Mutational analysis of a minibinder against an acyl-CoA thioesterase

The target was an acyl-CoA thioesterase from Pseudomonadota, with the sequence: MKFDWPVQVYWEDTDAGGVVYHSQYLNFMERARTEFLRSLGLMQTALRDDLGVLFVVRNIQIRFKKPANFDDALNVNTQLLKVGRSLLEFEQNIYRGDEHLIAAKVDVVCIGADSFKPVSIPSQMMSLLTL

The starting binder was: SLRARVEQIIRENGGRFRVTMTPPDWLGQELEVNFSRLDDADFDSITLESIKAFHELLQYVLDEFHEALERLRR

Predicted structure:
């Protein structure tokens, strides 16, 4: 399943020269994953409050190909590659127009909202996540 | 040096980071970082503390790389 999320670069995202901080791309990608789940009806607050689960990053691989700059309009593309028992594997790519700026693979693990220990992805979520 | 510090952090995290840096022309410049936790079959190493530490380490490494690259642009 393919999902696109727009991001406008603000001055706060950049160093003094208007170049986006390398760490800021993590935030753009996290927002995109959040909105991906929301688009499937999986709101983070409902996951926590009703299903008792949260998702946290377990692994991340990022390739920084080209920098983004102040006032750029970016597209964060998110694809769910694999749904495991407790693990979601995402591919995320950030574009400026047709320019490929960031390539990433992100694995998130389902944890209990109170225990912070890994748990199986709830069956209610599984039916919505299956491609 | 930044390189030595990154290599130390990679060693402290089980060799799961990879950093590739090309010359500082923006054509072909590529930085690759891999962060992973220690896994076991049950993911028992995941705790609130380790979640916070992983995030902070990732932020630190990427901020240090950014600062180093910015200095080269000056």

All structures and outcomes below were predicted computationally, and none has been tested experimentally.

The first design, R37L+F54M+L62K, was predicted to be strongly deleterious. In the starting binder, strand residue R37 had hydrogen-bonded to the target's V57 backbone, while F54 and L62, in the second helix, lay against target V57 and R58 and target H22, S23, L26 and F64, respectively. The mutant could not be placed reliably on the target. Burying a lysine at 62 may have been costly, although its effect was not isolated.

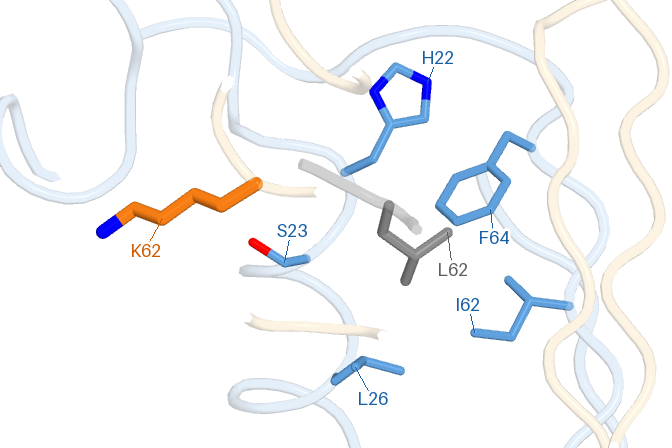
L62K, overlaid on the earlier pose near target H22, L26 and F64, with the old side chain gray, the new one orange and target residues blue. Only one of the repeated predictions is pictured each time, with dashes for its possible hydrogen bonds; the discussion ignores those that don't recur across predictions.

F43D+I46L+E70S outperformed the starting binder in silico and became the baseline. In the binder's loop, D43 gave up the contacts of F43 with target R58 and P118, but L46, replacing a marginally engaged isoleucine, met P118 and hydrogen-bonded through the backbone to K117. In the second helix, E70S removed a negative charge beside target D15, plausibly relieving repulsion.

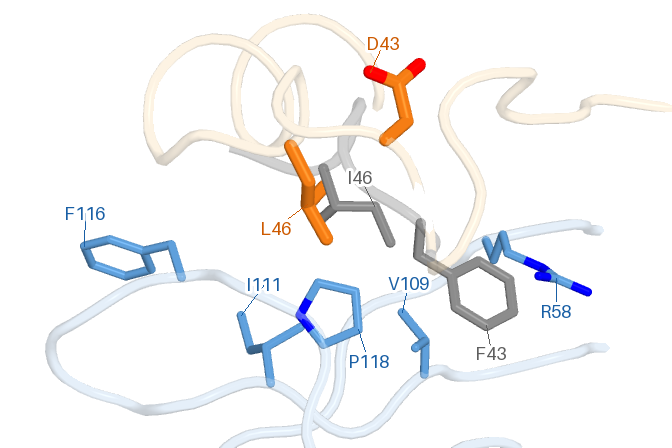
I46L and F43D near target R58, F116 and P118.

Predicted binding was stronger again with L46Y+L58E+F65L, which was carried forward. Y46 lost the backbone bond but spread across target V56, V109, I111 and P118, a nonpolar patch well suited to an aromatic ring. This probably outweighed the losses in the second helix, where position 58 kept target L26 but released I60, and position 65 left H22.

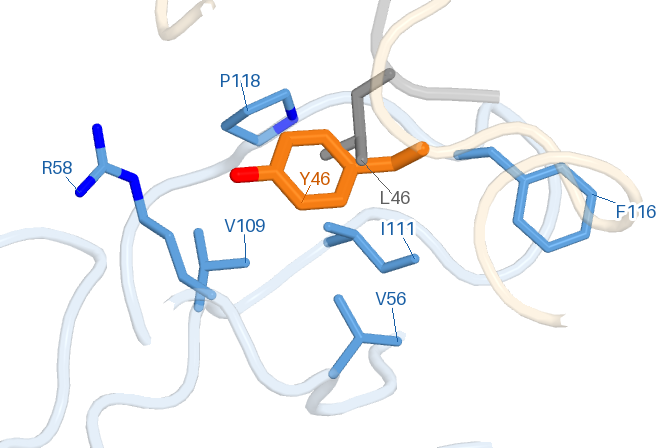
L46Y near target V56, V109, I111 and P118.

L31R+E32A+Y46W was predicted to be neutral and was not kept. Loop residue R31 preserved the backbone bond to target F64 without leucine's packing, and strand residue A32 could not hydrogen-bond to Q61. W46 exchanged target V56 and I111 for K117, and the binder's A41, F54 and L65 gained contacts that may have compensated.

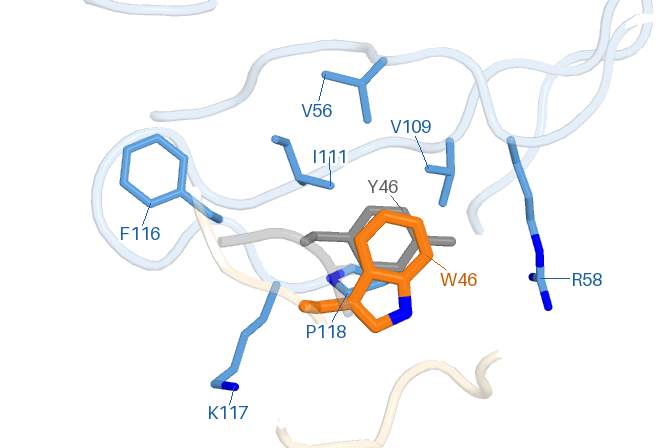
Y46W near target V109, K117 and P118.

The score did not distinguish F35V+S36R+E58L from the baseline, which stood. In the strand, V35 retained the backbone bond to target I60, and R36 rested against N59 in place of serine's hydrogen bond. Restoring leucine at 58 recovered contact with target I60, but the binder's Y46 slipped from V56 and I111, possibly cancelling the gain.

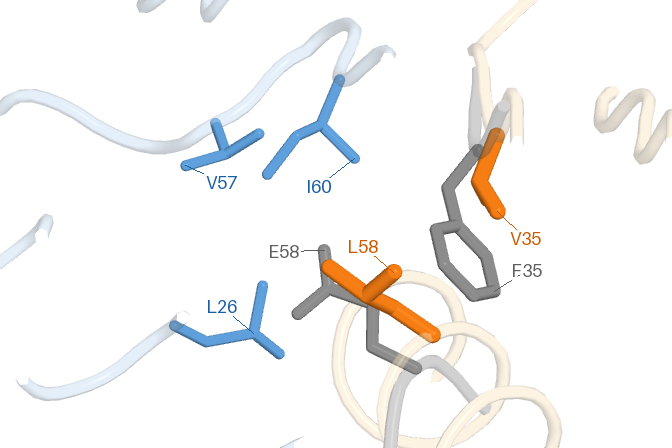
F35V and E58L near target L26, V57 and I60.

I9K+S45A+L48P was computed to be favorable and became the baseline. Neither position 9, in the first helix, nor loop position 45 steadily touched the target before or after, and P48 met target F116 as leucine had. The binder's E32 and V33 gained contacts with R63 and F64, while its E30 lost packing against R63. These shifts hardly explain the result; proline near the start of the second helix may have steadied the fold.

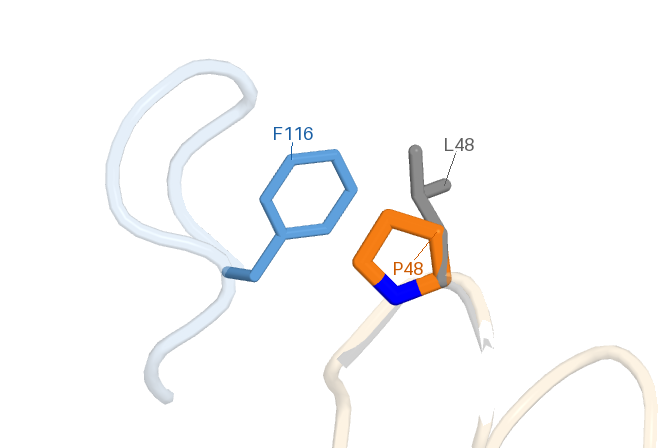
L48P beside target F116.

H55R+A68L+S70E, all in the second helix, left predicted binding essentially unchanged and was set aside. Previously unengaged, position 55 now formed a hydrogen bond to target N27 and a salt bridge to the target's E30, while 68 stayed clear of the interface. E70 touched V19 but returned a negative charge to the vicinity of D15, perhaps offsetting the new bonds.

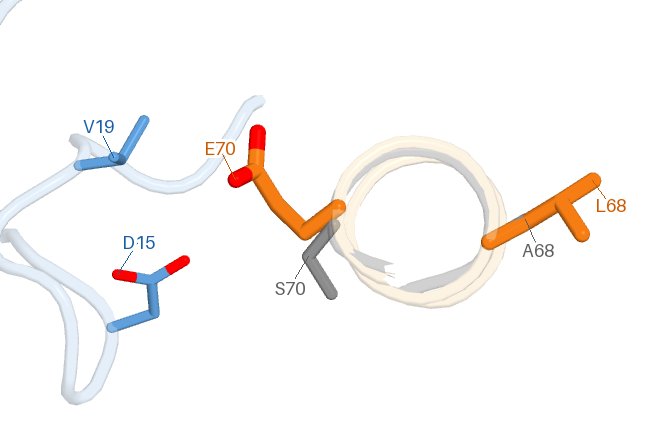
S70E and A68L, with target D15 and V19.

N13G+Y46I+S70L matched the baseline in silico without displacing it. Position 13, in the first helix, remained away from the target, and L70 only grazed D15, as serine had. I46 touched target I111 and F116 in place of the broader tyrosine footprint, suggesting that a branched nonpolar residue could also serve here.

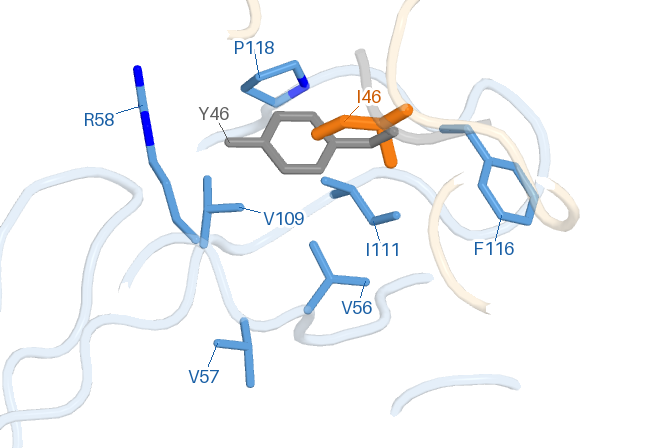
Y46I near target V56, V109, I111 and F116.

E32I+S36K+L62I was inferior by the score. In the strand, I32 still touched target Q61 and R63 but lost the hydrogen bond to Q61, while K36 came closer to N59. I62 no longer reached target L26, and the binder's E58 and H66 also shed contacts, suggesting that the β-branched residue seated the helix less well.

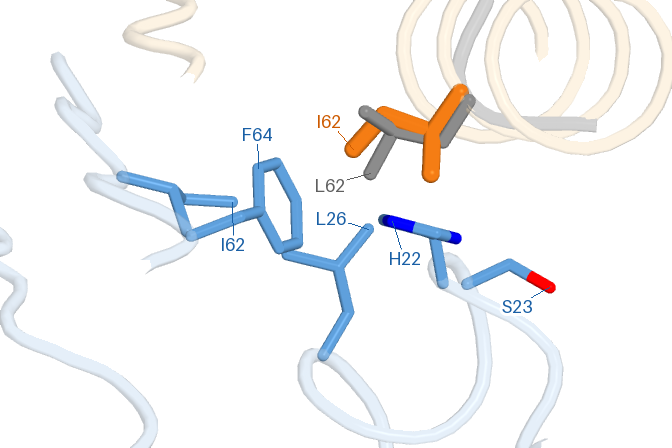
L62I near target H22, S23, L26 and F64.

The computed effect of E30Q+P48E+Q59N was negligible, and the baseline was retained. The binder's loop residue E30 had formed salt bridges with target R63 and K65; glutamine touched both and hydrogen-bonded to K65, apparently an adequate substitute. E48 preserved contact with target F116, and helix position 59 remained peripheral.

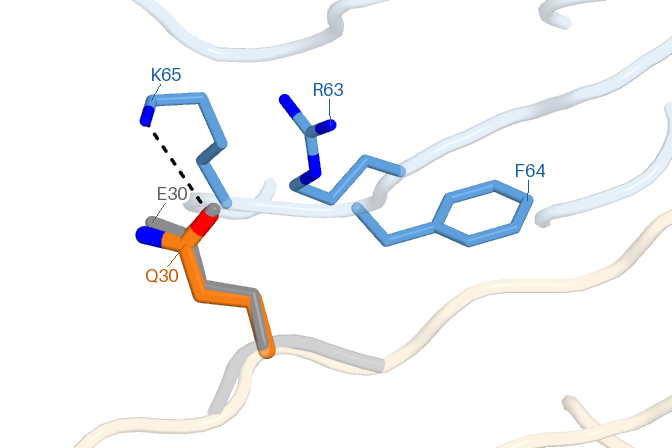
E30Q near target R63, F64 and K65.

L31I+Q59N+L69M was likewise predicted to be neutral and was not adopted. I31 reproduced leucine's backbone bond and packing with target F64, and N59 of the binder only brushed S23. In the helix, M69 reached target H22 more fully than leucine had, and L65 gained H22 and F64, while the binder's V33 lost F64.

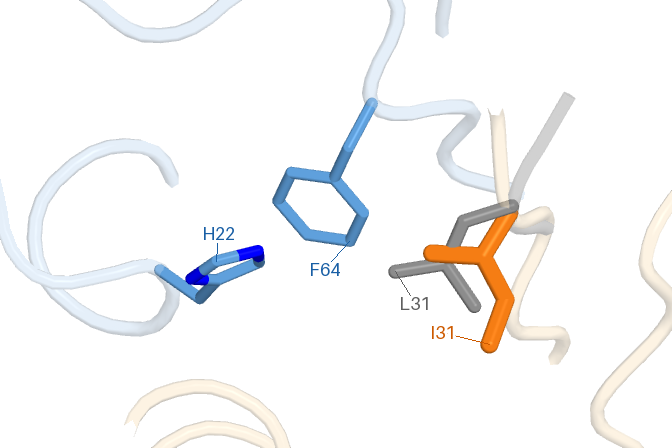
L31I near target H22 and F64.

E32A+F54W+R73Y underperformed in silico. A32 lost its hold on target Q61, Y73 forfeited the salt bridge from the end of the helix to D15, and W54 added no partners beyond V57 and R58. Because E32A had already appeared in a neutral design, suspicion fell more on the bulkier ring at 54 or the change at 73.

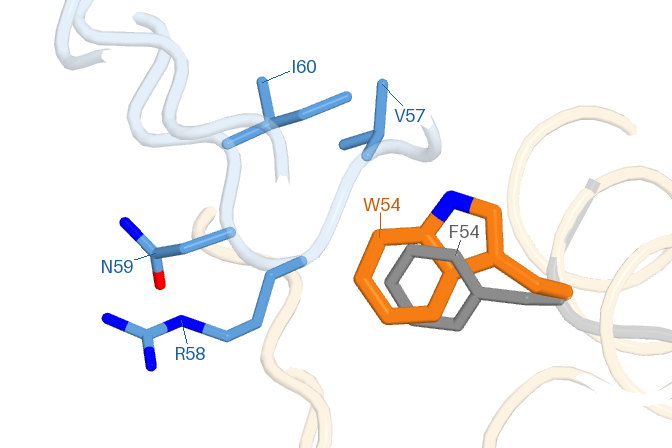
F54W near target V57, R58 and I60.

Predicted binding was much weaker with V33Y+Y46W+D63L. Y33 kept valine's contacts with target I62 and F64, but the neighboring binder residues L31, E32 and N34 all lost packing, as though the larger ring had disturbed the strand. In the helix, L63 traded a hydrogen bond to target S23 for contact with Y21. W46 covered the tyrosine's patch plus R58 and, having been tolerated earlier, seemed a less likely cause.

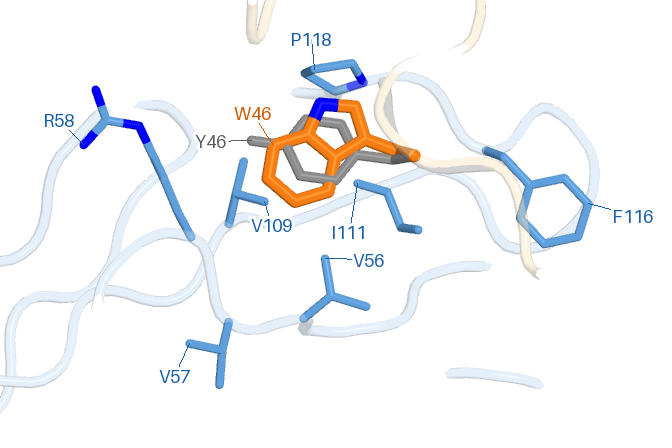
Y46W near target V56, R58, V109 and I111.

Y46M+P48K+R73F was computed to be unfavorable. The flexible M46 touched target V56 and F116 but abandoned V109, I111 and P118, whereas K48 still met F116. F73 lost the salt bridge to target D15, and the binder's D40 lost its own to R58. Reduced coverage of the nonpolar patch and lost charge pairing could both have contributed.

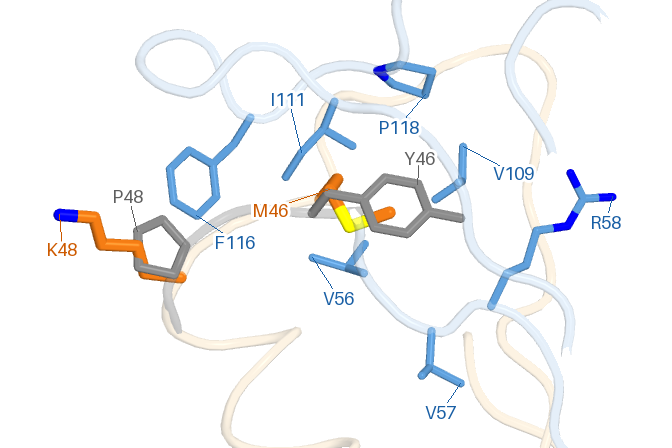
Y46M and P48K near target V56, F116 and P118.

The score also placed E32K+Y46R+F54Y below the baseline. K32 lost the bond to target Q61 and put a positive charge beside R63. R46 gained a backbone bond to F116 but left P118 and brought charge onto nonpolar V56, V109 and I111, probably a poor match. Y54 replaced packing against target R58 with a hydrogen bond to its backbone, and the binder's D40 again lost its salt bridge.

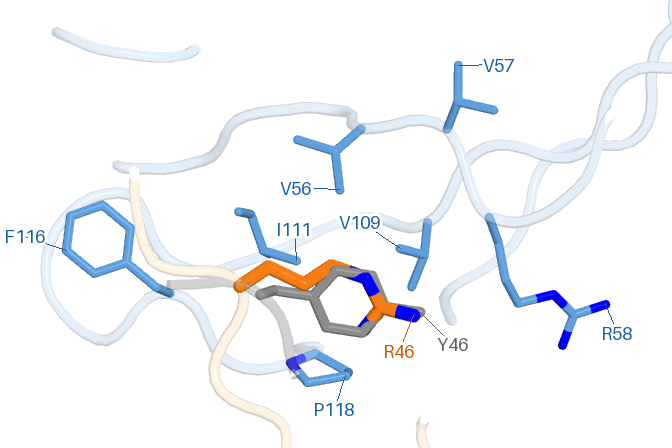
Y46R near target V56, V109, I111 and F116.

V33I+F35I+R37E, confined to the binder's strand, was predicted to be deleterious. All three positions kept their backbone bonds, to target I62, I60 and R58 respectively, although the binder's E32 and N34 lost packing against R63 and Q61. E37 formed no salt bridge with R58 despite the complementary charge. The contacts offered no clear explanation.

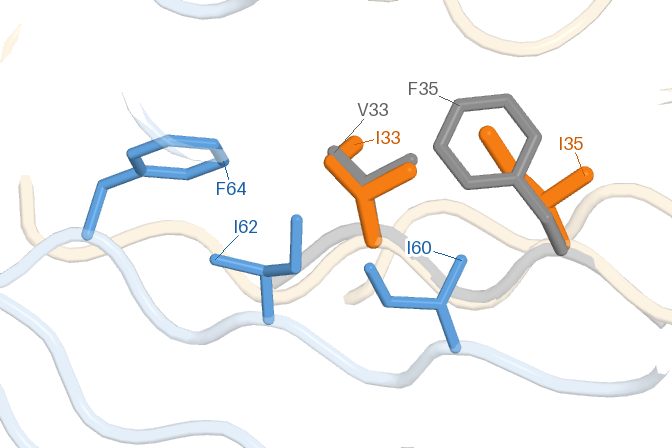
V33I and F35I near target I60, I62 and F64.

With N34M+Y46W+L69H, predicted binding was weaker. Strand residue M34 touched target Q61 as asparagine had, W46 again added R58, and H69 gained a hydrogen bond to H22, while the binder's V33 lost F64. The added contacts thus brought no net benefit, and the source of the decline remained unclear.

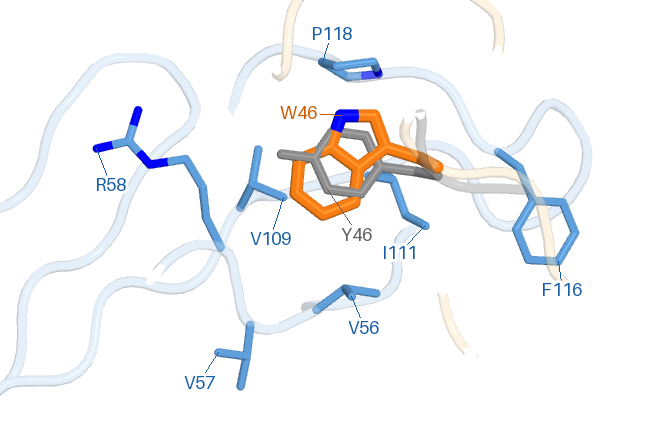
Y46W near target R58, V109, I111 and P118.

P48R+E67I+R73A performed on a par with the baseline in silico and was not kept. R48 maintained contact with target F116, and helix position 67 lost only a glancing touch on Y21. A73 gave up the salt bridge to D15 without evident cost, so loss of that bridge alone was unlikely to explain the earlier declines with aromatic residues at 73.

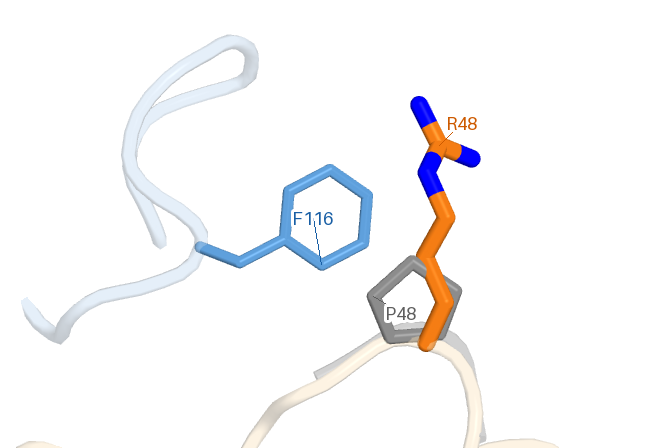
P48R beside target F116.

The best design overall was therefore the baseline established by I9K+S45A+L48P, which also carried F43D, I46Y, L58E, F65L and E70S. It was far superior to the starting binder by the score, and its interface was modelled with confidence.

Its sequence was: SLRARVEQKIRENGGRFRVTMTPPDWLGQELEVNFSRLDDADDDAYTPESIKAFHELEQYVLDELHEALSRLRR

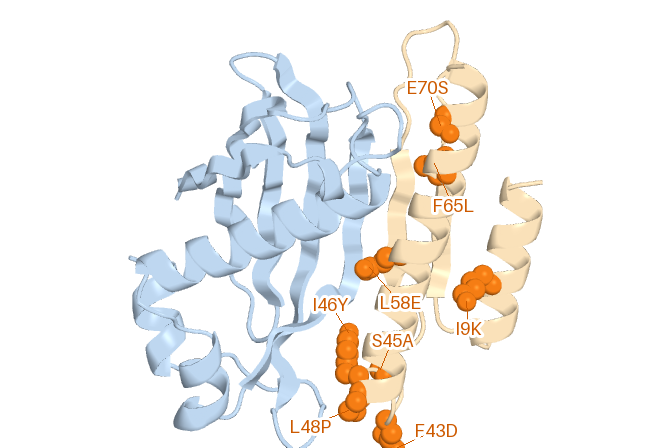
The final complex, with the target pale blue, the binder pale orange and side chains that differ from the start as orange spheres.

Taken together, the predictions favored a binder whose residues 31, 33, 35 and 37 paired through the backbone with target F64, I62, I60 and R58, with a compact valine at 33 and acidic or polar residues at 30 and 32 facing Q61, R63 and K65. Loop position 46 was best served by tyrosine over target V56, V109, I111 and P118; isoleucine was tolerated, and tryptophan never accompanied an improvement. In the helix, the favored arrangement placed F54 against target V57 and R58, leucine at 62 among H22, L26 and F64, and D63 within hydrogen-bonding reach of S23. H66 bonded to target D15 and H22 but was never varied, whereas position 48 reached F116 with diverse side chains.

The predictions argued against methionine or arginine at 46, replacement of R37, F54 or L62, aromatic residues at 33 or 73, a positive charge at 32 and, more tentatively, an acidic residue at 70 beside target D15. Because every design combined several mutations, these preferences remained inferences rather than isolated effects.